Nanobody design against a Dysosmobacter DUF6514 family protein

An arginine in a loop stands out at this site on the DUF6514 family protein from Dysosmobacter, a positive charge with leucine-rich strands and helices around it. The binder is a nanobody, numbered sequentially rather than by an antibody scheme. All structures are predictions, and every verdict on binding is computed from them rather than measured.

Target sequence, possibly a single domain: MEKSLAGIAWCKGNPVHYYLLTEELENELKLYGVSVSYLGETAQTRGLTLSYQGAMRLLDLLRRGTVTPVTACDVVMDWLLDQD

Starting nanobody: QVQLQESGGGLVQAGGSLRLSCAASGRTFSINVIGWFRQAPGKEREFVATILIYSGSTYYTDSVKGRFTISRDNAKNTVYLQMNSLKPDDTAVYYCAALPLSRSSRRPSSGYDYWGQGTQVTVSS

The predicted pose of the binder on its target:
Amino acid sequence: MEKSLAGIAWCKGNPVHYYLLTEELENELKLYGVSVSYLGETAQTRGLTLSYQGAMRLLDLLRRGTVTPVTACDVVMDWLLDQD
Amino acid sequence: QVQLQESGGGLVQAGGSLRLSCAASGRTFSINVIGWFRQAPGKEREFVATILIYSGSTYYTDSVKGRFTISRDNAKNTVYLQMNSLKPDDTAVYYCAALPLSRSSRRPSSGYDYWGQGTQVTVSS
């Protein structure tokens, strides 16, 4: 699984890091997830989408909202449940 | 914490159809990705198809496109693999596998964490 920095926001003077998670499955199929780190805490959710653009839009949503690890999984789950 | 059980395998003539089922139990709300794999004797296990439970997105390996369809019944926590136009080369043990949504940062994992026991599919010529 690869982890790449996709964005940074600032919360109470400290950085929040937003990472794209990439897992390569068989036949070069790529599965994307997200990771949020803040003050030594990390929340990550793997296996969210096969869409790179979808994952990057989610990461931008998290960054713009300054989402921290405490609430990250709730925001990600809400995003996941709204997909049609 | 998640158990997977395949069913629906059997013997079928070439050109025939089978529907495999993958029933999930336990903490199934944490499962978004279900995949089907197959392994023929003396060969490596190969990917067949995957479905993302919450979005319904699907992906198939080239050799089964147009013949196999993966679908879900969320009320039954079950994923299906409809196999049409079966060929002798489709003979294998078929496994379903699940990749959980994970909040743990202890160790990055790749691939699927939960596997079923397998169901035999035999396609006679």

The arginine is target R46, and the starting binder's CDR3 gathers around it, with D113 supplying a salt bridge. CDR1 and CDR2 meet the rest of that target loop, G47 to L50, while CDR2 also reaches the target's helical L80 and L81. Each trial modifies the baseline, the best design so far.

Trial 1. L101I and P108Y alter CDR3, where L101 rests on target T45 and P108 on target M1. Predicted affinity falls sharply. The variant has no reliable docked position. Either branching near the backbone or the loss of proline's rigidity could upset the loop, and the two effects cannot be separated.

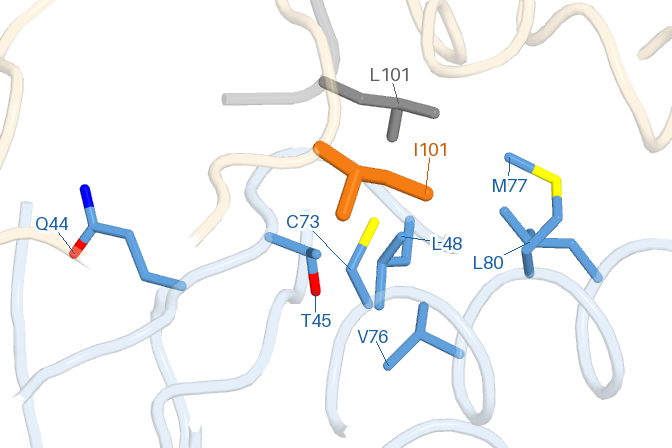
L101I near target T45, L48 and M77, with the old side chain gray, the new one orange and target residues blue. Each close-up shows one of several predicted models, with close polar atoms joined by dashes; only those that persist from model to model count as bonds in the text.

Trial 2. G111D puts an acid in place of a CDR3 glycine whose backbone hydrogen-bonds to target R46. The substitution is predicted to be very damaging. No dependable complex emerges, despite the complementary charge nearby. The loop may need glycine's small size or its unusual backbone angles.

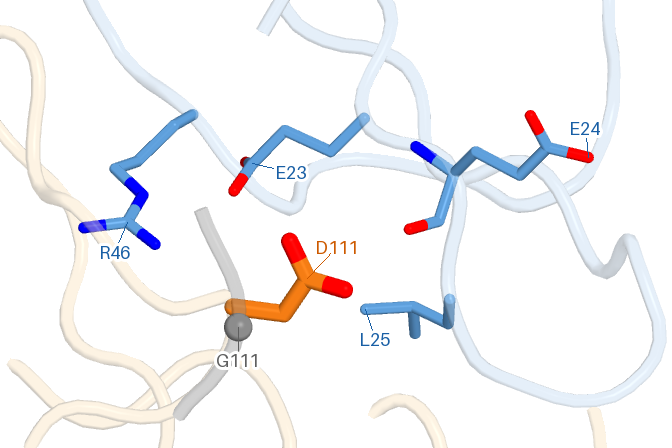
G111D laid onto the earlier design's pose, with target E23, E24, L25 and R46.

Trial 3. G111A adds just a methyl group to the same glycine beside target R46. This variant is predicted to bind far worse. Its placement is also uncertain, which suggests that the trouble with aspartate goes beyond charge.

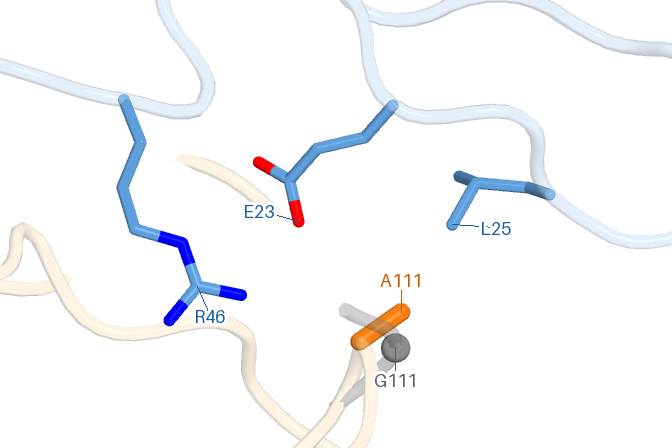
G111A laid onto the earlier design's pose, with target E23, L25 and R46.

Trial 4. S110Y enlarges a CDR3 serine that only grazes target M1, E23 and R46. Predicted affinity drops steeply. The binder finds no convincing orientation. Such light contacts explain little, though the ring may simply be too bulky for this part of the loop.

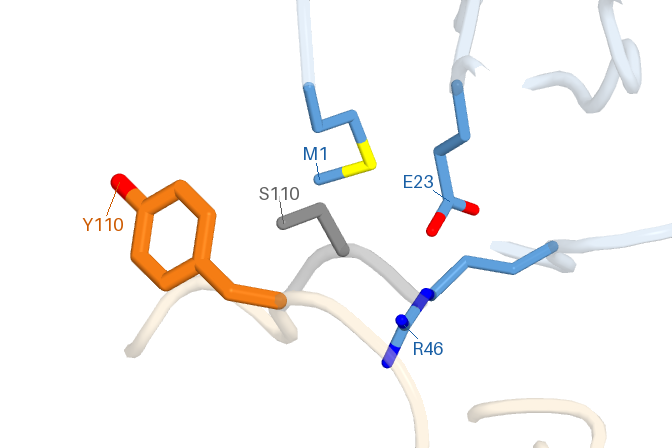
S110Y with target M1, E23 and R46.

Trial 5. G111Y brings an aromatic ring to the glycine that bonds to target R46. It is predicted to diminish binding greatly. Again the docking is unreliable. Acidic, small and aromatic replacements fare alike, so this arrangement of CDR3 probably depends on having no side chain here.

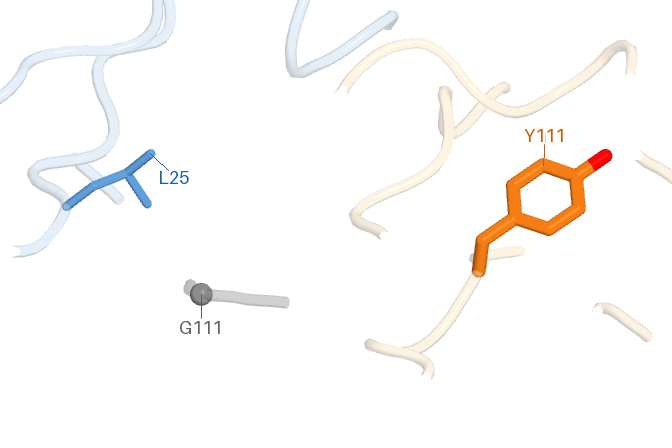
G111Y laid onto the earlier design's pose, with target L25.

Trial 6. L52F enlarges a CDR2 leucine lying against target T49 and L50, and S102T adds a methyl to a CDR3 serine touching target R46. Together they are predicted to be highly damaging. There is no trustworthy complex to inspect. Crowding against the target loop is plausible, but either substitution could be responsible.

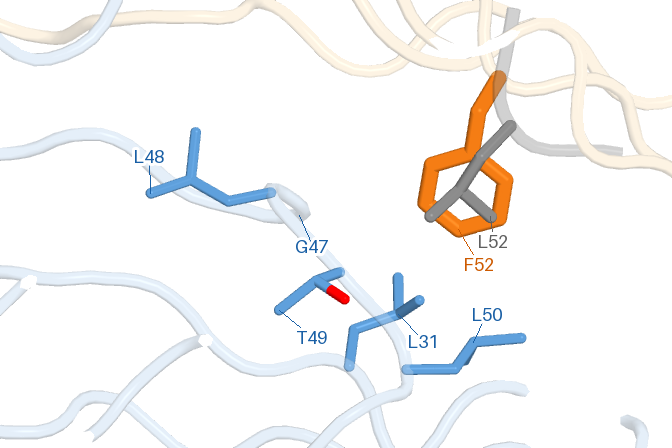
L52F with target L31 and G47 to L50.

Trial 7. Y54W swaps the CDR2 tyrosine covering target L80 and L81 for a larger aromatic. Predicted affinity falls a long way. The binder lacks a well-defined placement. Tryptophan generally suits leucines, so this patch may require tyrosine's particular shape.

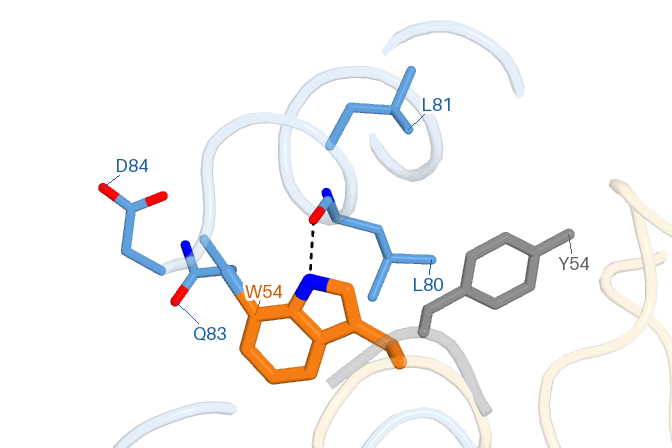
Y54W with target L80, L81, Q83 and D84.

Trial 8. R103Y replaces a CDR3 arginine that touches target C73 and forms a backbone-to-backbone hydrogen bond with target Q44. Predicted affinity rises, and this becomes the baseline. Y103 keeps both interactions and adds packing against target T45 and M77, although binder L99 leaves target L31. A neutral ring likely suits this largely nonpolar surface better than a flexible, charged chain.

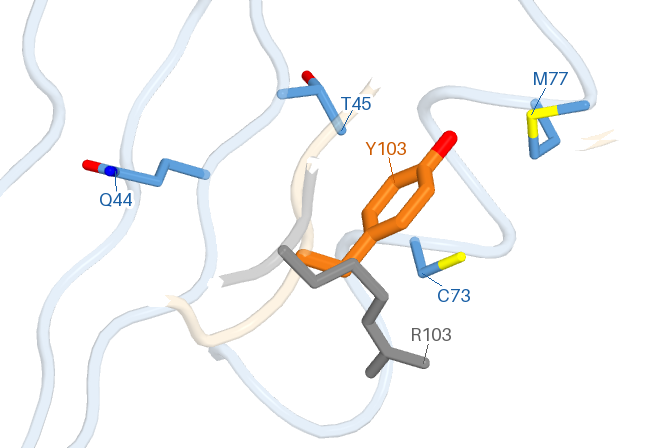
R103Y with target Q44, T45, C73 and M77.

Trial 9. S55L puts a hydrophobic side chain on a CDR2 position that merely brushes target Q83 and D84. The variant is predicted to bind worse and is set aside. L55 reaches target T49, L80 and Q83, but binder N32 loses its hydrogen bond to the backbone of target L48, and binder V33 parts from target L31. The extra bulk seems to gain local contact at the expense of CDR1.

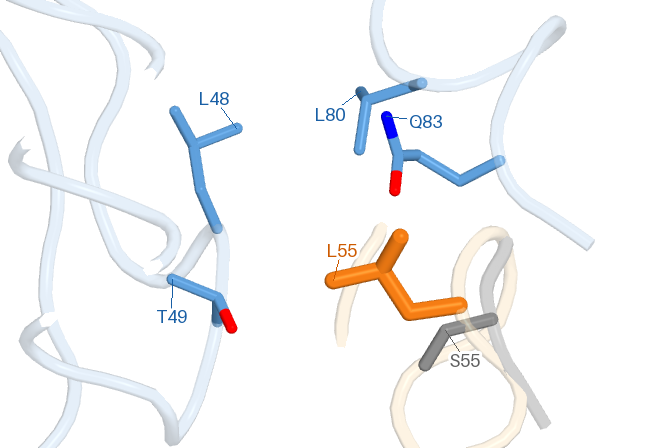
S55L with target L48, T49, L80 and Q83.

Trial 10. L52E and S102D introduce two acids. In this baseline L52 sits against target L31, T49 and L50, and S102 shares a backbone hydrogen bond with target T45. The pair is predicted to diminish binding, so neither is kept. E52 hydrogen-bonds to target T49 and the backbone of L50, while D102 makes a salt bridge and a backbone bond with target R46. However, binder V33 loses target L31 and G47, N32 loses its bond to target G47, and binder R107 comes close to the like-charged target R46. These costs may outweigh the new polar bonds.

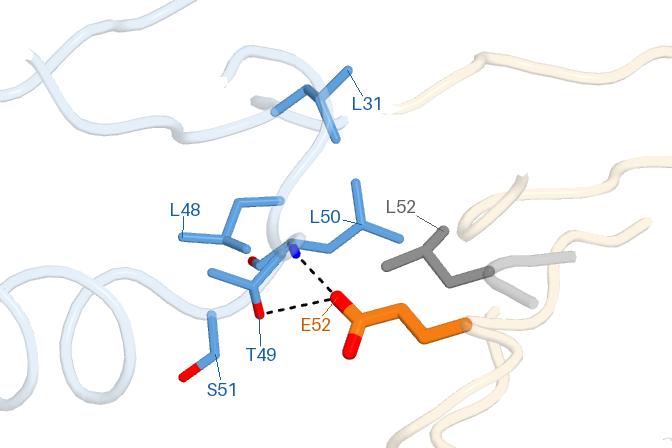
L52E with target L31 and L48 to S51.

Trial 11. V33L lengthens a CDR1 valine nestled against target L31 and G47. Predicted affinity falls, and the baseline stands. L33 retains only the contact with target L31, and binder G111 loses its hydrogen bond to target R46. With these neighbours, leucine apparently fits less well and disturbs CDR3.

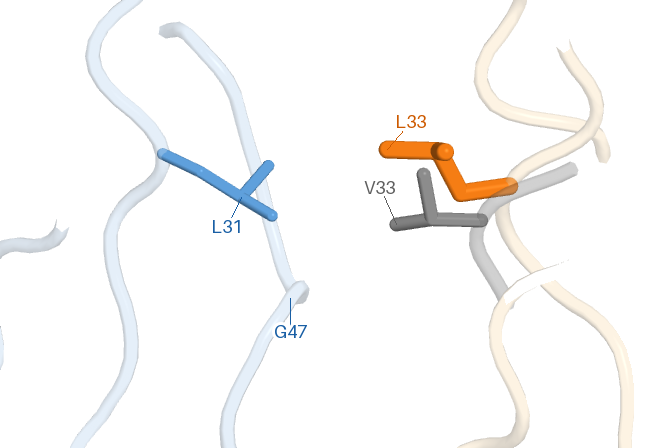
V33L with target L31 and G47.

Trial 12. V33L and L52E are combined, replacing the valine on target L31 and G47 and the leucine on target L31, T49 and L50. The combination is predicted to boost binding greatly and becomes the baseline. The binder shifts: L33 now rests on target L50, and E52 hydrogen-bonds to target T49 and the backbone of L50. Binder F47, S55 and Y59 gain target L29, Q83 and L50 respectively. In exchange, binder L99 and G111 let go of target R46, and Y103 loses its backbone bond to target Q44. Since V33L alone is unfavorable, the substitutions probably cooperate, with L33 taking over hydrophobic contact as position 52 turns polar. L52E is not tested by itself.

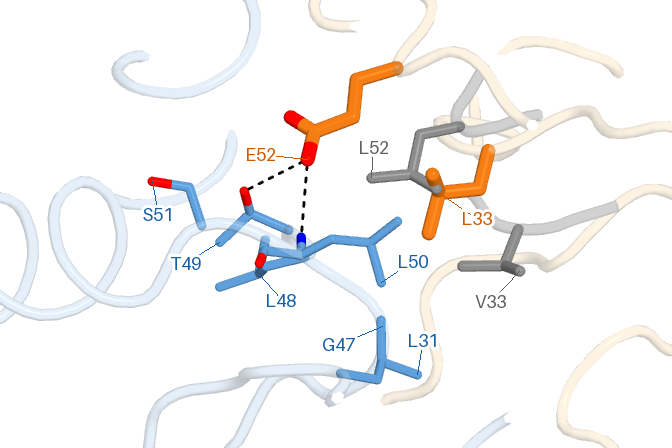
L52E and V33L with target L31 and G47 to S51.

Trial 13. Y54R exchanges the ring on target L80 and L81 for a positive side chain. The result is predicted to bind much worse. R54 forms a salt bridge with target D84 but abandons both leucines. Binder S55 loses target Q83 and S104 loses its bond to target R46, though Y103 picks up target M77. An exposed ion pair seems a poor substitute for tyrosine's fit on the helix.

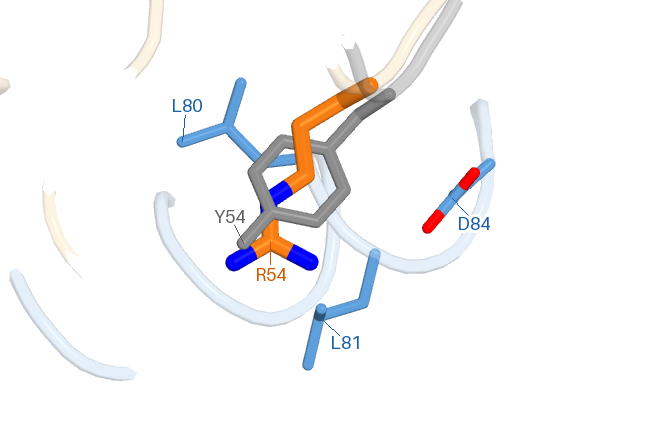
Y54R with target L80, L81 and D84.

Trial 14. S104T and Y112R both lie in CDR3. The backbone of S104 hydrogen-bonds to target Q44 and R46, while Y112 just skims target L25. Predicted affinity declines markedly. T104 only grazes target T42 to Q44, R112 finds no lasting partner, and binder L99 comes away from target L25. The lost backbone bonds could explain this, but so could a loop destabilized by removing the tyrosine.

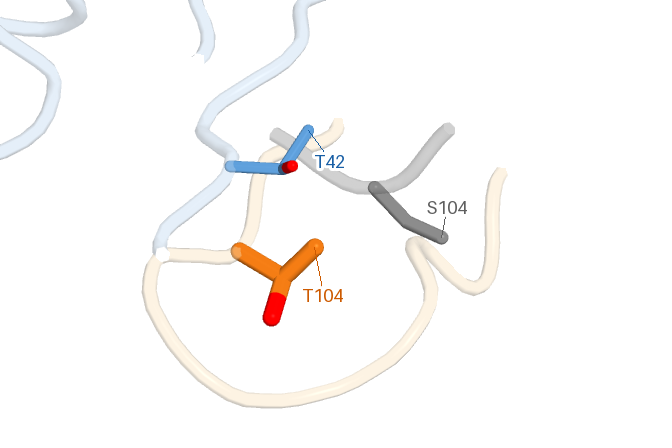
S104T with target T42, the old binder laid onto the new pose.

Trial 15. S102D is made alone, at a serine whose backbone now pairs with that of target R46. It is predicted to be advantageous and joins the baseline. D102 preserves the backbone bond, lies against the arginine and forms a salt bridge with it. Binder S110 gains hydrogen bonds to target E23, while S104 gives up its bond to target R46. Charge pairing is the likely benefit. The same two acids are present in trial 10, so their value appears to depend on L33 and the shifted pose.

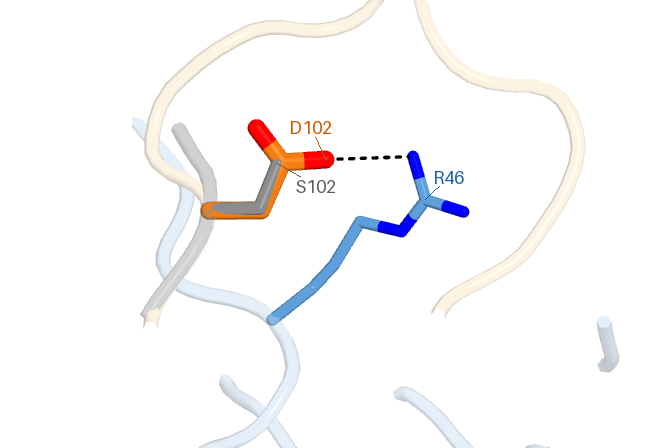
S102D with target R46.

Trial 16. L101P places proline at a CDR3 position that now contacts target L48 and L80. The substitution is predicted to be severely damaging. P101 keeps target L48 but no longer reaches L80. Binder Y103 and Y112 gain target M77 and L25, yet S104 and S110 lose backbone bonds to target Q44 and E23, and F47 leaves target N27. A shorter side chain and a constrained backbone probably both contribute.

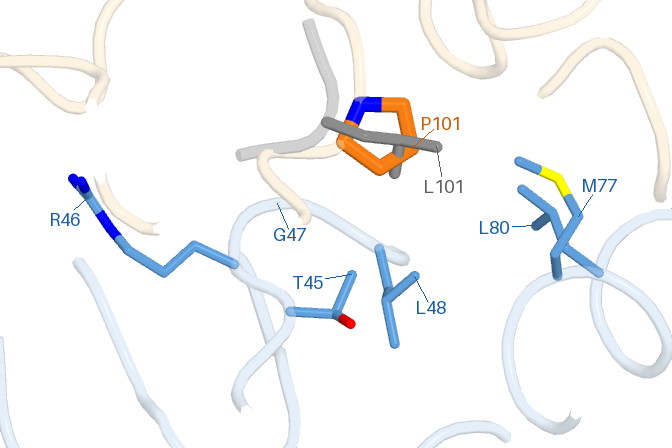
L101P with target T45 to L48, M77 and L80.

Trial 17. T50D and Y59V change CDR2, where binder T50 lightly touches target L29 and L50, and Y59 leans on target L50. This design is predicted to bind far worse. Its docking is too uncertain to interpret. Placing a charge beside leucines and removing an aromatic cover are both plausible causes.

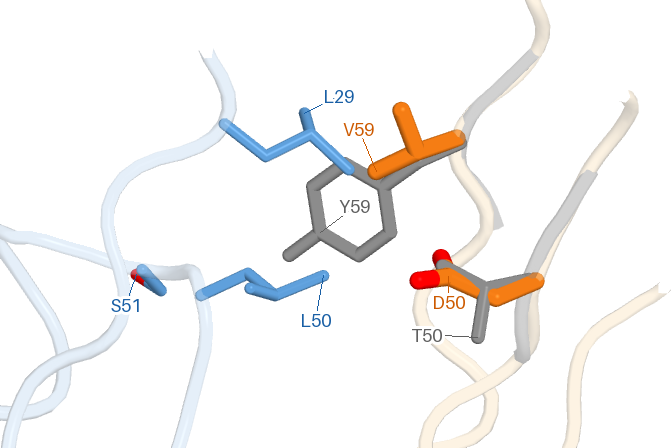
Y59V and T50D laid onto the earlier design's pose, with target L29, L50 and S51.

Trial 18. L101P and G111D are paired, changing the leucine on target L48 and L80 and a glycine that no longer has a steady target contact. Predicted affinity falls heavily. P101 again touches only target L48, and D111 finds no partner. Binder Y103 gains target M77, but L99 loses target L25, and the S104 and S110 backbone bonds disappear. The resemblance to trial 16 suggests that proline is enough to account for the loss, leaving the effect of D111 unclear.

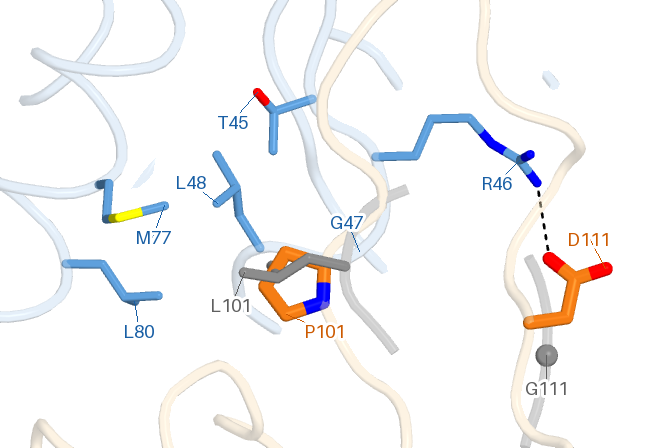
L101P and G111D with target T45 to L48, M77 and L80.

The best design is the baseline from trial 15, carrying V33L, L52E, S102D and R103Y. Its interface is modelled with confidence, and it is predicted to bind far better than the start.

Final nanobody: QVQLQESGGGLVQAGGSLRLSCAASGRTFSINLIGWFRQAPGKEREFVATIEIYSGSTYYTDSVKGRFTISRDNAKNTVYLQMNSLKPDDTAVYYCAALPLDYSSRRPSSGYDYWGQGTQVTVSS

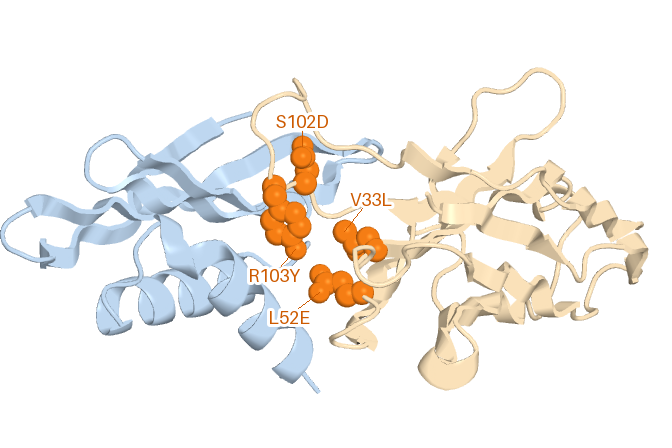
The whole final complex, with the target pale blue, the binder pale orange and side chains that differ from the start as orange spheres.

The predictions favor a binder that hydrogen-bonds along the target's R46 to L50 loop and covers the leucines around it. Target R46 suits an acid at binder position 102, supported by backbone bonds from D102 and R107. Target T49 and the L50 backbone suit E52, in combination with L33, which joins Y59 on the target L50 side chain. Binder N32 holds the backbone of target L48.

Around these bonds, the favored side chains are hydrophobic and closely fitted: Y54 on target L80 and L81, L101 on target L48 and L80, Y103 on target T45 and C73, L99 on target L25 and L31, and F47 on target N27 and L29. Small serines serve at the edges, with binder S55, S104 and S110 meeting target Q83, Q44 and E23 respectively.

The predictions argue against tryptophan or arginine at binder position 54, proline at 101 and leucine at 55. In the starting pose they also disfavor tyrosine at 110 and every tested replacement of G111. A new salt bridge or extra packing tends not to pay when it displaces existing contacts, and a substitution that is unfavorable in one setting may be favored once its neighbours change.